# Editing a nanobody against a FeoA-like protein

The target is the ferrous iron transporter FeoA-like domain-containing protein from Methanosarcinaceae.

Target sequence: MIAENSHLSLNPSLKTTTLSSMEPKKAGKISHLETKNTGILQKLIAMGILPGMPVTLLRRSPSYLFEVDQTRYAVDREIANHIYVSY

Starting nanobody, numbered sequentially rather than by an antibody scheme: EVQLVESGGGLVQPGGSLRLSCAASGFTISDYKTHWVRQAPGKGLEWIGRIQPDGDIAYAPSLKSLVTISRDNSKNTLYLQMNSLRAEDTATYYCVRAVDVPGGYPQRHWGQGTTVTVSS

A model of the two together, with the target as the first chain:
């Protein structure tokens, strides 16, 4: 089984964090989505939030406002914790 | 009703090229942001790129040199040209219409997908 090769394709020089911990106004890329909560995962996919897309966190309060490919989203912290970003 | 129908998938050899089509019906394709997205077998979804109503195109950086998105408004059709295909490009390819709703949930309409297999 070669299911774990995706880990070997990551760029180790990039910082990876959750969207909730991303520095505001910094440009990044969605690296992967958390898979443990399938309900949240399906919601993110339905919203069009996908690995490979550019992302910028705009603010953290009152909700996490972020922009993915010029589309703005506002989510709570739980949702933001399911989005992993690199920059 | 809004429909997106992808076509043009099939078996190709490594190093080859393929052009995928996405025929839209029930809406004017140039009025909406439309995306190409793929899913390799056993893998998650991966964004390829998109074209905006004004014609602006963006690509995933890892794919930018290998793919070209275009749109033919007279045929209401979105295209994805893929070059220098590799085994890892084996996937089901989807086109997706994006509708952004201020203050609400964005809406996405997906096609059924077309499968590309890159194999010798």
């Amino acid at each position: 089984m070669i299911a774990e090769n995706s880990h070997l394709s990551l760029n180790p020089s990039l910082k990876t964090t959750t969207l909730s911990s991303m520095e505001p106004k910094k440009a990044g890329k969605i690296s992967h989505l958390e898979t443990k909560n399938t309900g949240i995962l399906q919601k993110l996919i339905a919203m069009g939030i996908l690995p490979g897309m550019p992302v910028t966190l705009l603010r953290r309060s009152p909700s996490y406002l972020f922009e993915v490919d010029q589309t703005r989203y506002a989510v709570d912290r739980e949702i933001a914790n399911h989005i992993y970003v690199s920059y | 009703e809004v429909q997106l129908v992808e076509s043009g998938g099939g078996l190709v050899q490594p190093g080859g090229s393929l052009r995928l089509s996405c025929a839209a019906s029930g809406f004017t394709i140039s009025d909406y942001k439309t995306h190409w997205v793929r899913q390799a077998p056993g893998k998650g979804l991966e964004w390829i790129g998109r074209i905006q109503p004004d014609g602006d195109i963006a690509y995933a950086p890892s794919l930018k040199s290998l793919v070209t998105i275009s749109r033919d408004n007279s045929k209401n059709t979105l295209y994805l040209q893929m070059n220098s295909l590799r085994a890892e490009d084996t996937a089901t390819y989807y086109c997706v219409r994006a509708v952004d709703v201020p203050g609400g949930y964005p809406q996405r309409h997906w096609g059924q997908g077309t499968t590309v297999t890159v194999s010798s």

Every structure and outcome here is a prediction, with no measured affinity behind it.

## Trial 1

What happens when Y105→W enlarges an aromatic side chain in the binder's CDR3 loop?

The variant is inferior by the score, so the starting design remains the baseline. Y105 rests against the target's K43, whereas the tryptophan variant cannot be placed reliably on the target. The larger double ring may be hard to accommodate here.

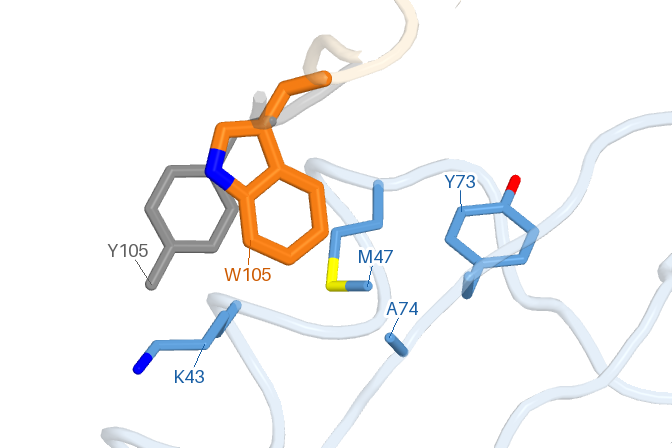
Y105→W beside target K43, M47, Y73 and A74, with the old side chain gray, the new one orange and target residues blue. These views use one predicted model apiece and draw its polar contacts as dashes; the text counts only contacts that most of the models share.

## Trial 2

How does R50→H, in the binder's CDR2, compare with the baseline?

It is inferior by the score and is dropped. R50 lies against the target's D69 and forms a salt bridge with it. The histidine variant has no dependable binding geometry. Being shorter and mostly uncharged, histidine is probably a poor partner for that carboxylate.

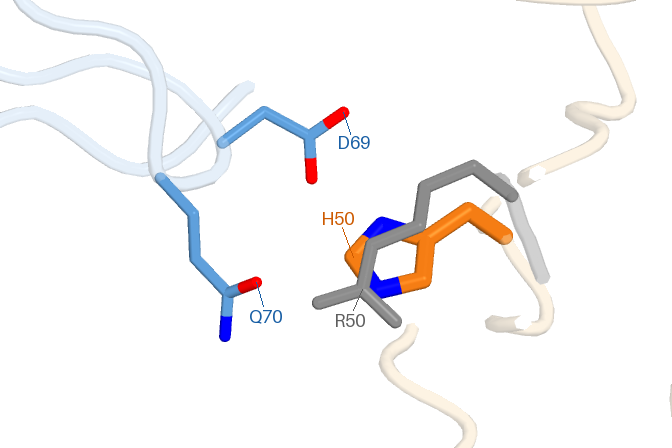
R50→H with target residues D69 and Q70.

## Trial 3

What does Y105→I do by replacing the CDR3 ring with a branched aliphatic group?

The design is about level by the score, and the baseline stays. Tyrosine's contact with target K43 disappears, and isoleucine finds no lasting partner. This suggests that the K43 contact contributes little.

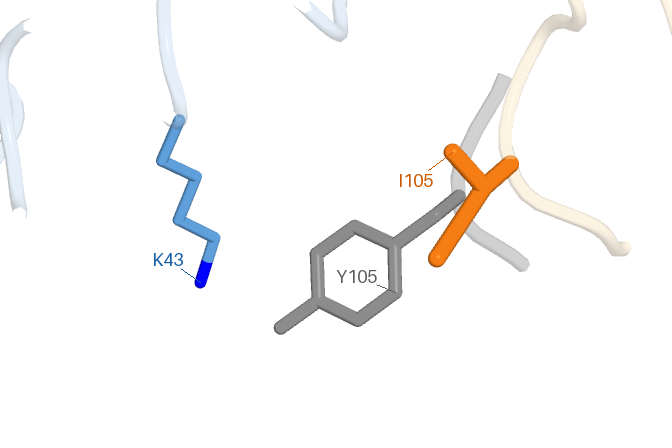
Y105→I with target residue K43.

## Trial 4

How does the binder fare when Y105→D puts a negative charge at the same position?

By the score it is roughly unchanged, and the edit is not kept. Aspartate might be expected to pair with target K43, but it makes no consistent contact with the target. The binder's neighboring P106 also loses touch with target Y73. Neither lost contact seems essential in this design.

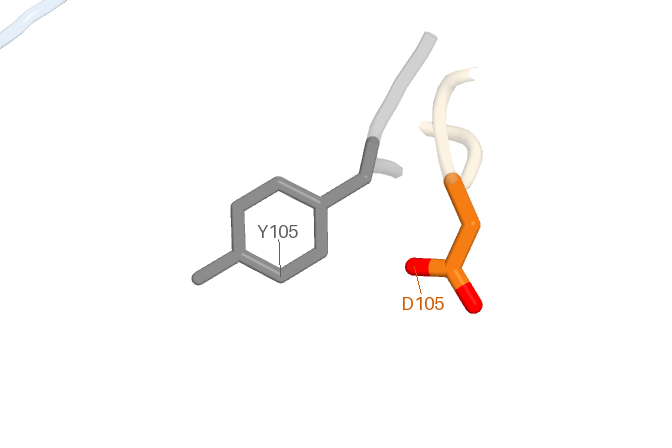
Y105→D, with the old binder laid onto the new pose.

## Trial 5

What follows from changing two CDR3 residues together, D100→H + R108→S?

The pair is about even with the baseline by the score and is not carried forward. Binder D100 touches and hydrogen-bonds to target T71. Binder R108 lies along target M47 and G48, with hydrogen bonds to the M47 backbone and to target Y73. The variant's placement is uncertain, so contacts do not explain the tie, and the effects of the two edits cannot be separated.

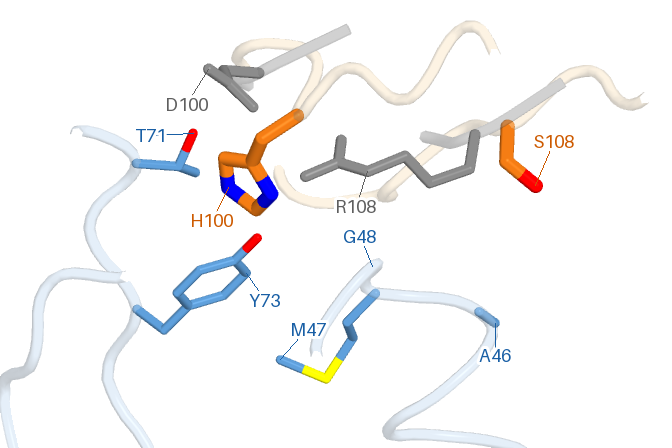
D100→H + R108→S laid onto the earlier design's pose, with target A46, M47, G48, T71 and Y73.

## Trial 6

Where does the single CDR3 edit D100→I leave the design?

It leaves it inferior by the score, so D100 stays. Isoleucine's side chain cannot reproduce aspartate's hydrogen bond to target T71. Losing that polar partner is a plausible cause, although there is no trustworthy model of the new complex to confirm it.

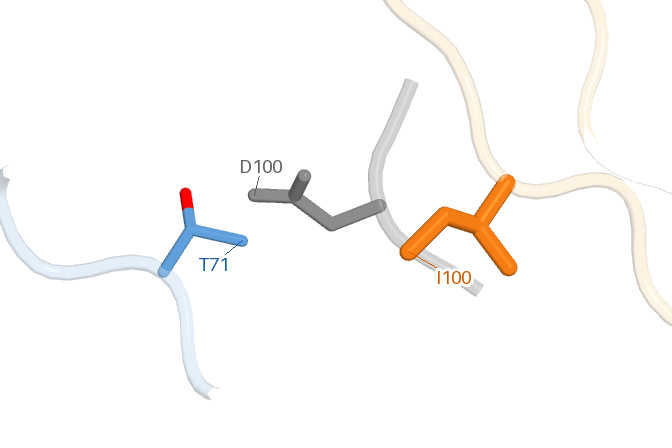
D100→I laid onto the earlier design's pose, with target T71.

## Trial 7

What is the effect of R50→I, which makes this CDR2 position hydrophobic?

By the score, isoleucine is inferior, and arginine is retained. The prediction settles on no clear arrangement of the two proteins. A hydrocarbon side chain cannot form the salt bridge to target D69, which likely accounts for the decline.

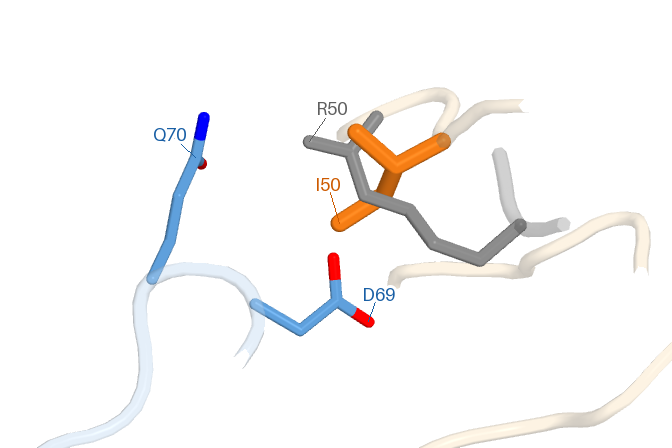
R50→I near target D69 and Q70.

## Trial 8

How does K33→L, in the binder's CDR1, affect the ranking?

This variant is inferior by the score and is set aside. K33 donates a hydrogen bond to the backbone of target D69. Leucine's position at the interface is unresolved, but its side chain has no donor, which suggests that polar contact with this target loop matters.

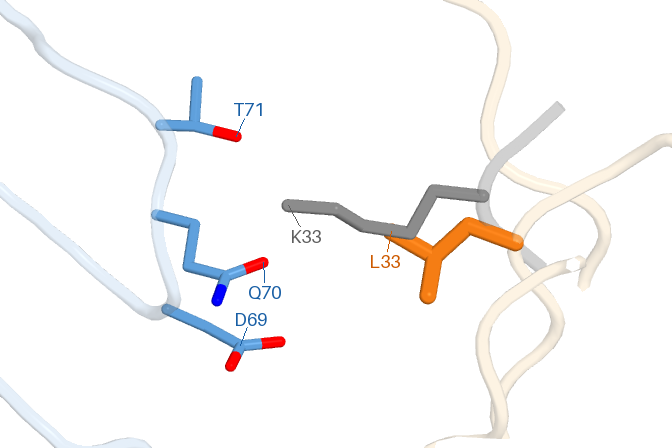
K33→L with target D69, Q70 and T71.

## Trial 9

What happens when R50→N supplies a polar but neutral side chain in CDR2?

The result is inferior by the score, and the baseline holds. Asparagine can form hydrogen bonds, but it lacks the charge and reach that arginine brings to target D69. No reliable complex emerges, and polarity alone appears insufficient.

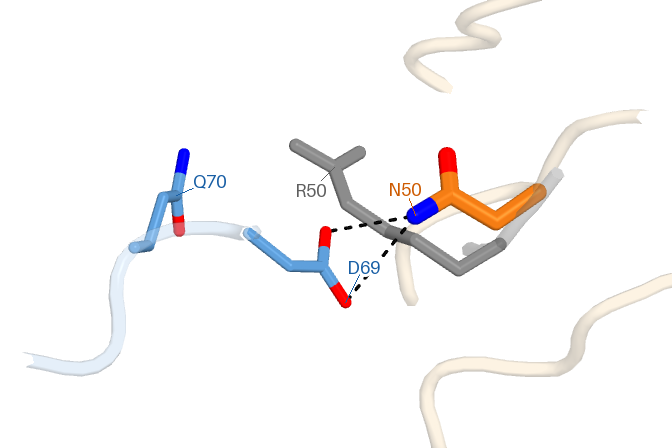
R50→N beside target D69 and Q70.

## Trial 10

How does the design respond to an aromatic ring introduced into CDR3 by D100→Y?

It is inferior by the score, and the edit is discarded. Aspartate's hydrogen bond to target T71 gives way to an uncertain binding arrangement. Tyrosine has a hydroxyl, but carries it much farther from the backbone. Together with the isoleucine result, this hints that largely hydrophobic side chains suit the position poorly.

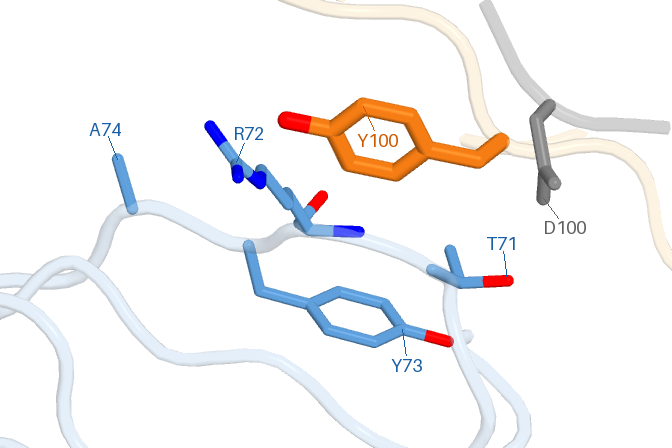
D100→Y laid onto the earlier design's pose, with target T71, R72, Y73 and A74.

## Trial 11

What comes of Y105→F, which removes only a hydroxyl from CDR3?

The two designs are comparable by the score, so tyrosine stays. Phenylalanine sits against the target's helical A46 and M47, where tyrosine touches K43. In the starting design, this position seems to tolerate varied chemistry and contacts, with bulky tryptophan the exception among those tried.

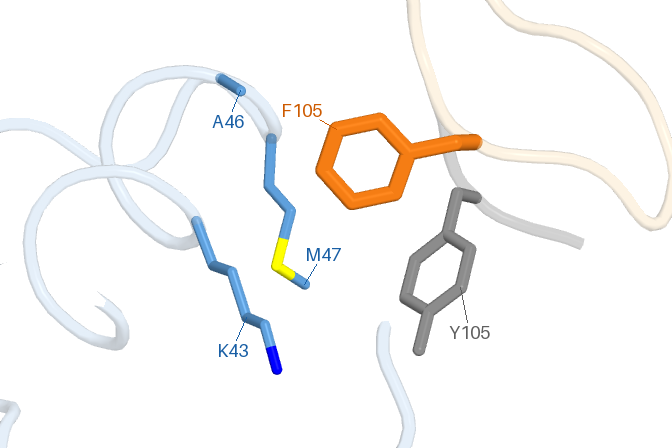
Y105→F with target K43, A46 and M47.

## Trial 12

How does K33→R + Q52→K, spanning CDR1 and CDR2, compare with the baseline?

The pair is superior by the score and becomes the new baseline. Binder R33 keeps the hydrogen bond to the backbone of target D69 and adds a salt bridge to its side chain. Binder K52 hydrogen-bonds to target Q70, which Q52 only grazes. Fuller polar pairing with this loop probably helps, though neither edit can be credited alone.

The binder's CDR3 contacts also change. Y105 now meets target Y73, P106 moves from target Y73 to T71, and R108 loses its hydrogen bond to the backbone of target M47.

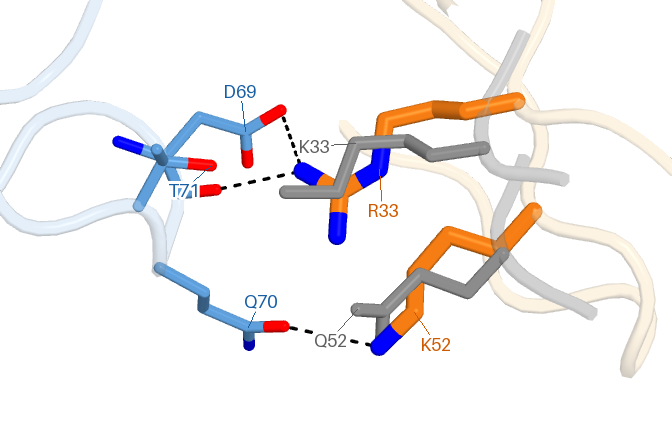
K33→R + Q52→K with target D69, Q70 and T71.

## Trial 13

What happens when R50→K exchanges one positive CDR2 residue for another?

Lysine is inferior by the score, so R50 remains. Although the charge is preserved, the variant has no convincing placement on the target. Arginine's longer reach and flat guanidinium group, which can engage a carboxylate with paired hydrogen bonds, may be what target D69 requires.

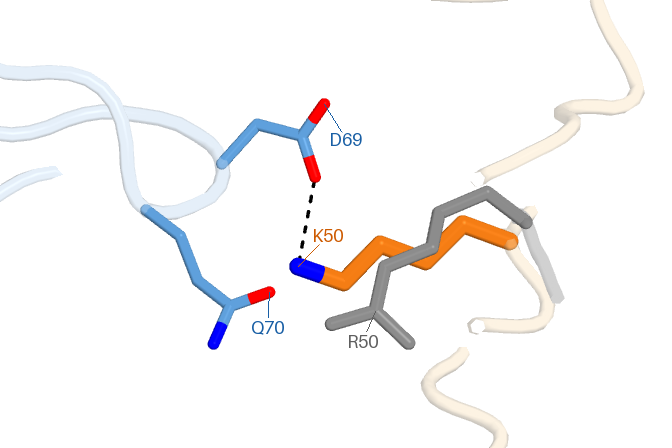
R50→K near target D69 and Q70.

## Trial 14

What does R108→W do by trading a charge in CDR3 for a large ring?

The variant is far superior by the score and takes over as the baseline. Before the edit, R108 only brushes target A46, M47, G48 and Y73. W108 nestles against target G48, L50 and M53, and its backbone hydrogen-bonds to that of target A46. Leucine and methionine offer a hydrophobic surface while glycine leaves room for a broad ring, so covering this patch likely explains the gain.

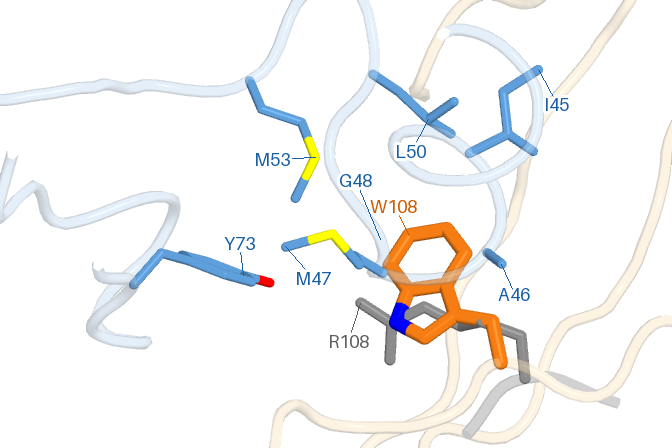
R108→W among target I45, A46, M47, G48, L50, M53 and Y73.

## Trial 15

How does the binder fare with P106→V in CDR3?

By the score it is far inferior, and proline is kept. P106 rests on target T71, whereas V106 forms a backbone-to-backbone hydrogen bond with target A46 and the binder shifts position. Binder R33 loses its hydrogen bond and salt bridge to target D69, and binder Y105 leaves target Y73. Proline's rigid backbone may hold the loop in a shape that supports these other contacts.

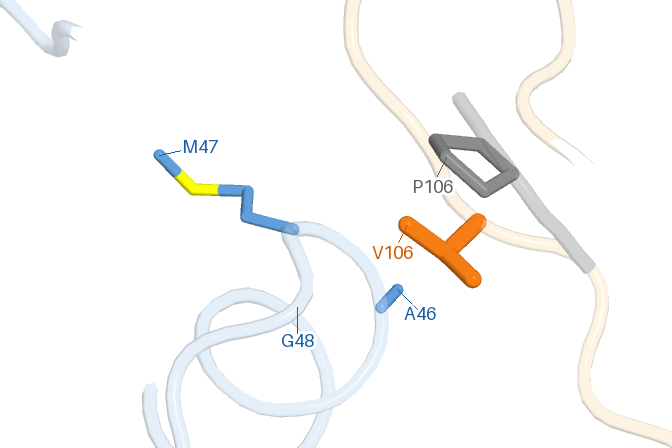
P106→V with target A46, M47 and G48, the old binder laid onto the new pose.

## Trial 16

What is the outcome of R50→E + W108→S, in CDR2 and CDR3?

The combination is far inferior by the score and is dropped. Glutamate puts a like charge where arginine pairs with target D69, and serine is too small to replace tryptophan across target G48, L50 and M53. Either change could hurt, but the modelled complex is unreliable and their shares are unknown.

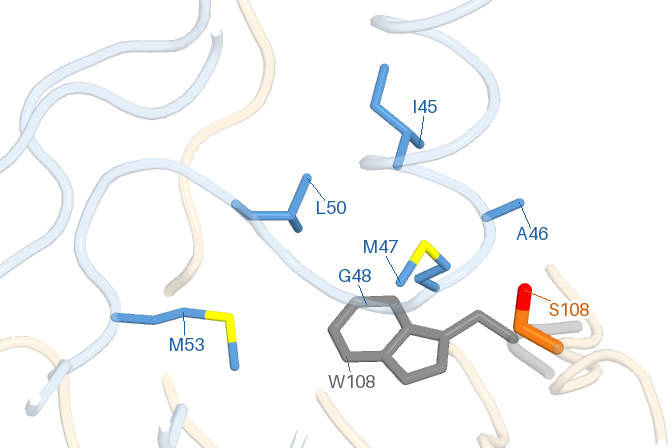
W108→S laid onto the earlier design's pose, with target residues including G48, L50 and M53.

## Trial 17

Where does R50→K + W108→D, at the same two positions, rank?

It ranks as far inferior by the score, leaving the baseline intact. No dependable structure shows the new contacts. Lysine alone is already unfavorable opposite target D69 in trial 13, and aspartate presumably suits the hydrophobic patch at target L50 and M53 poorly. This trial does not isolate the cost of either.

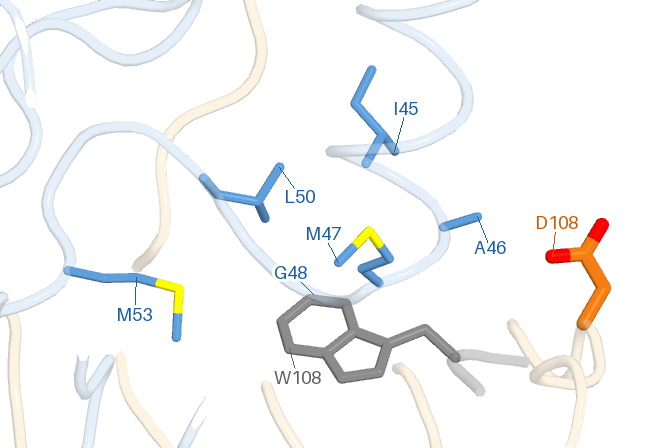
W108→D laid onto the earlier design's pose, with target residues including A46, G48, L50 and M53.

## Trial 18

What happens when A98→Q lengthens a side chain near the start of CDR3?

The design is superior by the score, and the edit joins the baseline. Alanine makes no persistent contact with the target, while glutamine reaches T71 on a target strand and hydrogen-bonds to it. The binder's framework W47 also gains contact with target G52. An amide long enough to meet the threonine is a likely source of the benefit.

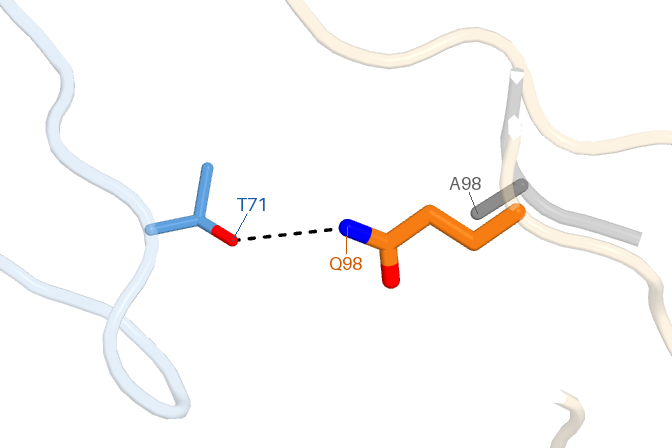
A98→Q with target residue T71.

## Trial 19

How does P106→V fare with Q98 now present in the binder?

It is inferior by the score, so P106 stays. In this baseline, proline sits against target T71 and Y73. Valine only skims those residues and target A46 and M47, while binder Y105 loses its contact with target M47. The penalty is smaller than in trial 15, but proline again appears to help position its neighbor.

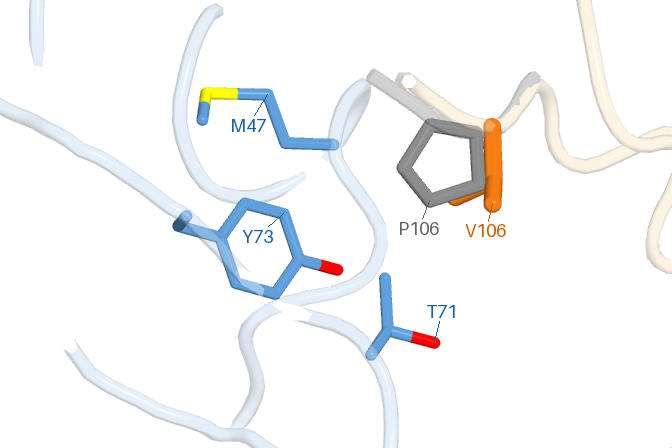
P106→V with target M47, T71 and Y73.

## The best design

The baseline set in trial 18 is the best overall. It carries K33→R + Q52→K + A98→Q + R108→W and is far superior to the start by the score, with a confidently predicted interface.

Final sequence: EVQLVESGGGLVQPGGSLRLSCAASGFTISDYRTHWVRQAPGKGLEWIGRIKPDGDIAYAPSLKSLVTISRDNSKNTLYLQMNSLRAEDTATYYCVRQVDVPGGYPQWHWGQGTTVTVSS

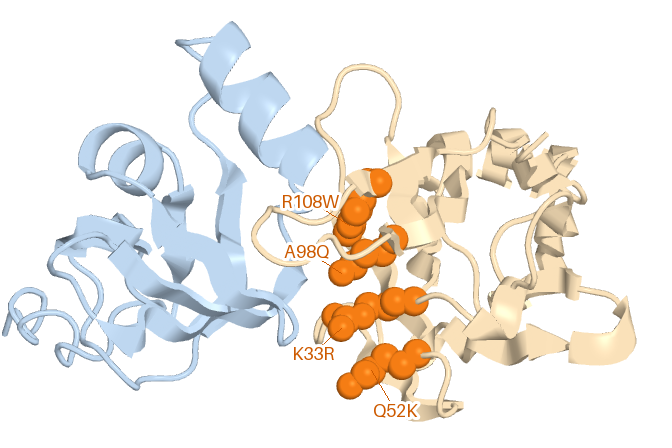
The whole final complex, with the target pale blue, the binder pale orange and side chains that differ from the start as orange spheres.

## What this target wants from a binder

At the target's D69 and Q70 loop, the predictions favor long, positive hydrogen-bond donors. Arginine at binder position 50 outranks every replacement tried, even lysine, and binder R33 and K52 are favored as a pair.

At the target's G48, L50 and M53 patch, they favor a large hydrophobic ring, with binder W108 giving the largest single gain. The binder's framework V37, L45, W47 and A60 extend the interface over target I45 and L50 through P54, although no trial tests them.

Near target T71 and Y73, the predictions favor glutamine at binder position 98, a polar residue such as aspartate at 100, and proline at 106. Binder position 105 is tolerant in the starting design but may be less so in the final one, where its tyrosine touches target M47 and Y73 and hydrogen-bonds to the backbone of target A74.

The binder changes to avoid, on these predictions, are replacing R50 and placing leucine at 33, isoleucine or tyrosine at 100, tryptophan at 105 or valine at 106. Exchanging W108 for a small polar or acidic residue also looks unfavorable, though that is tested only alongside edits to R50.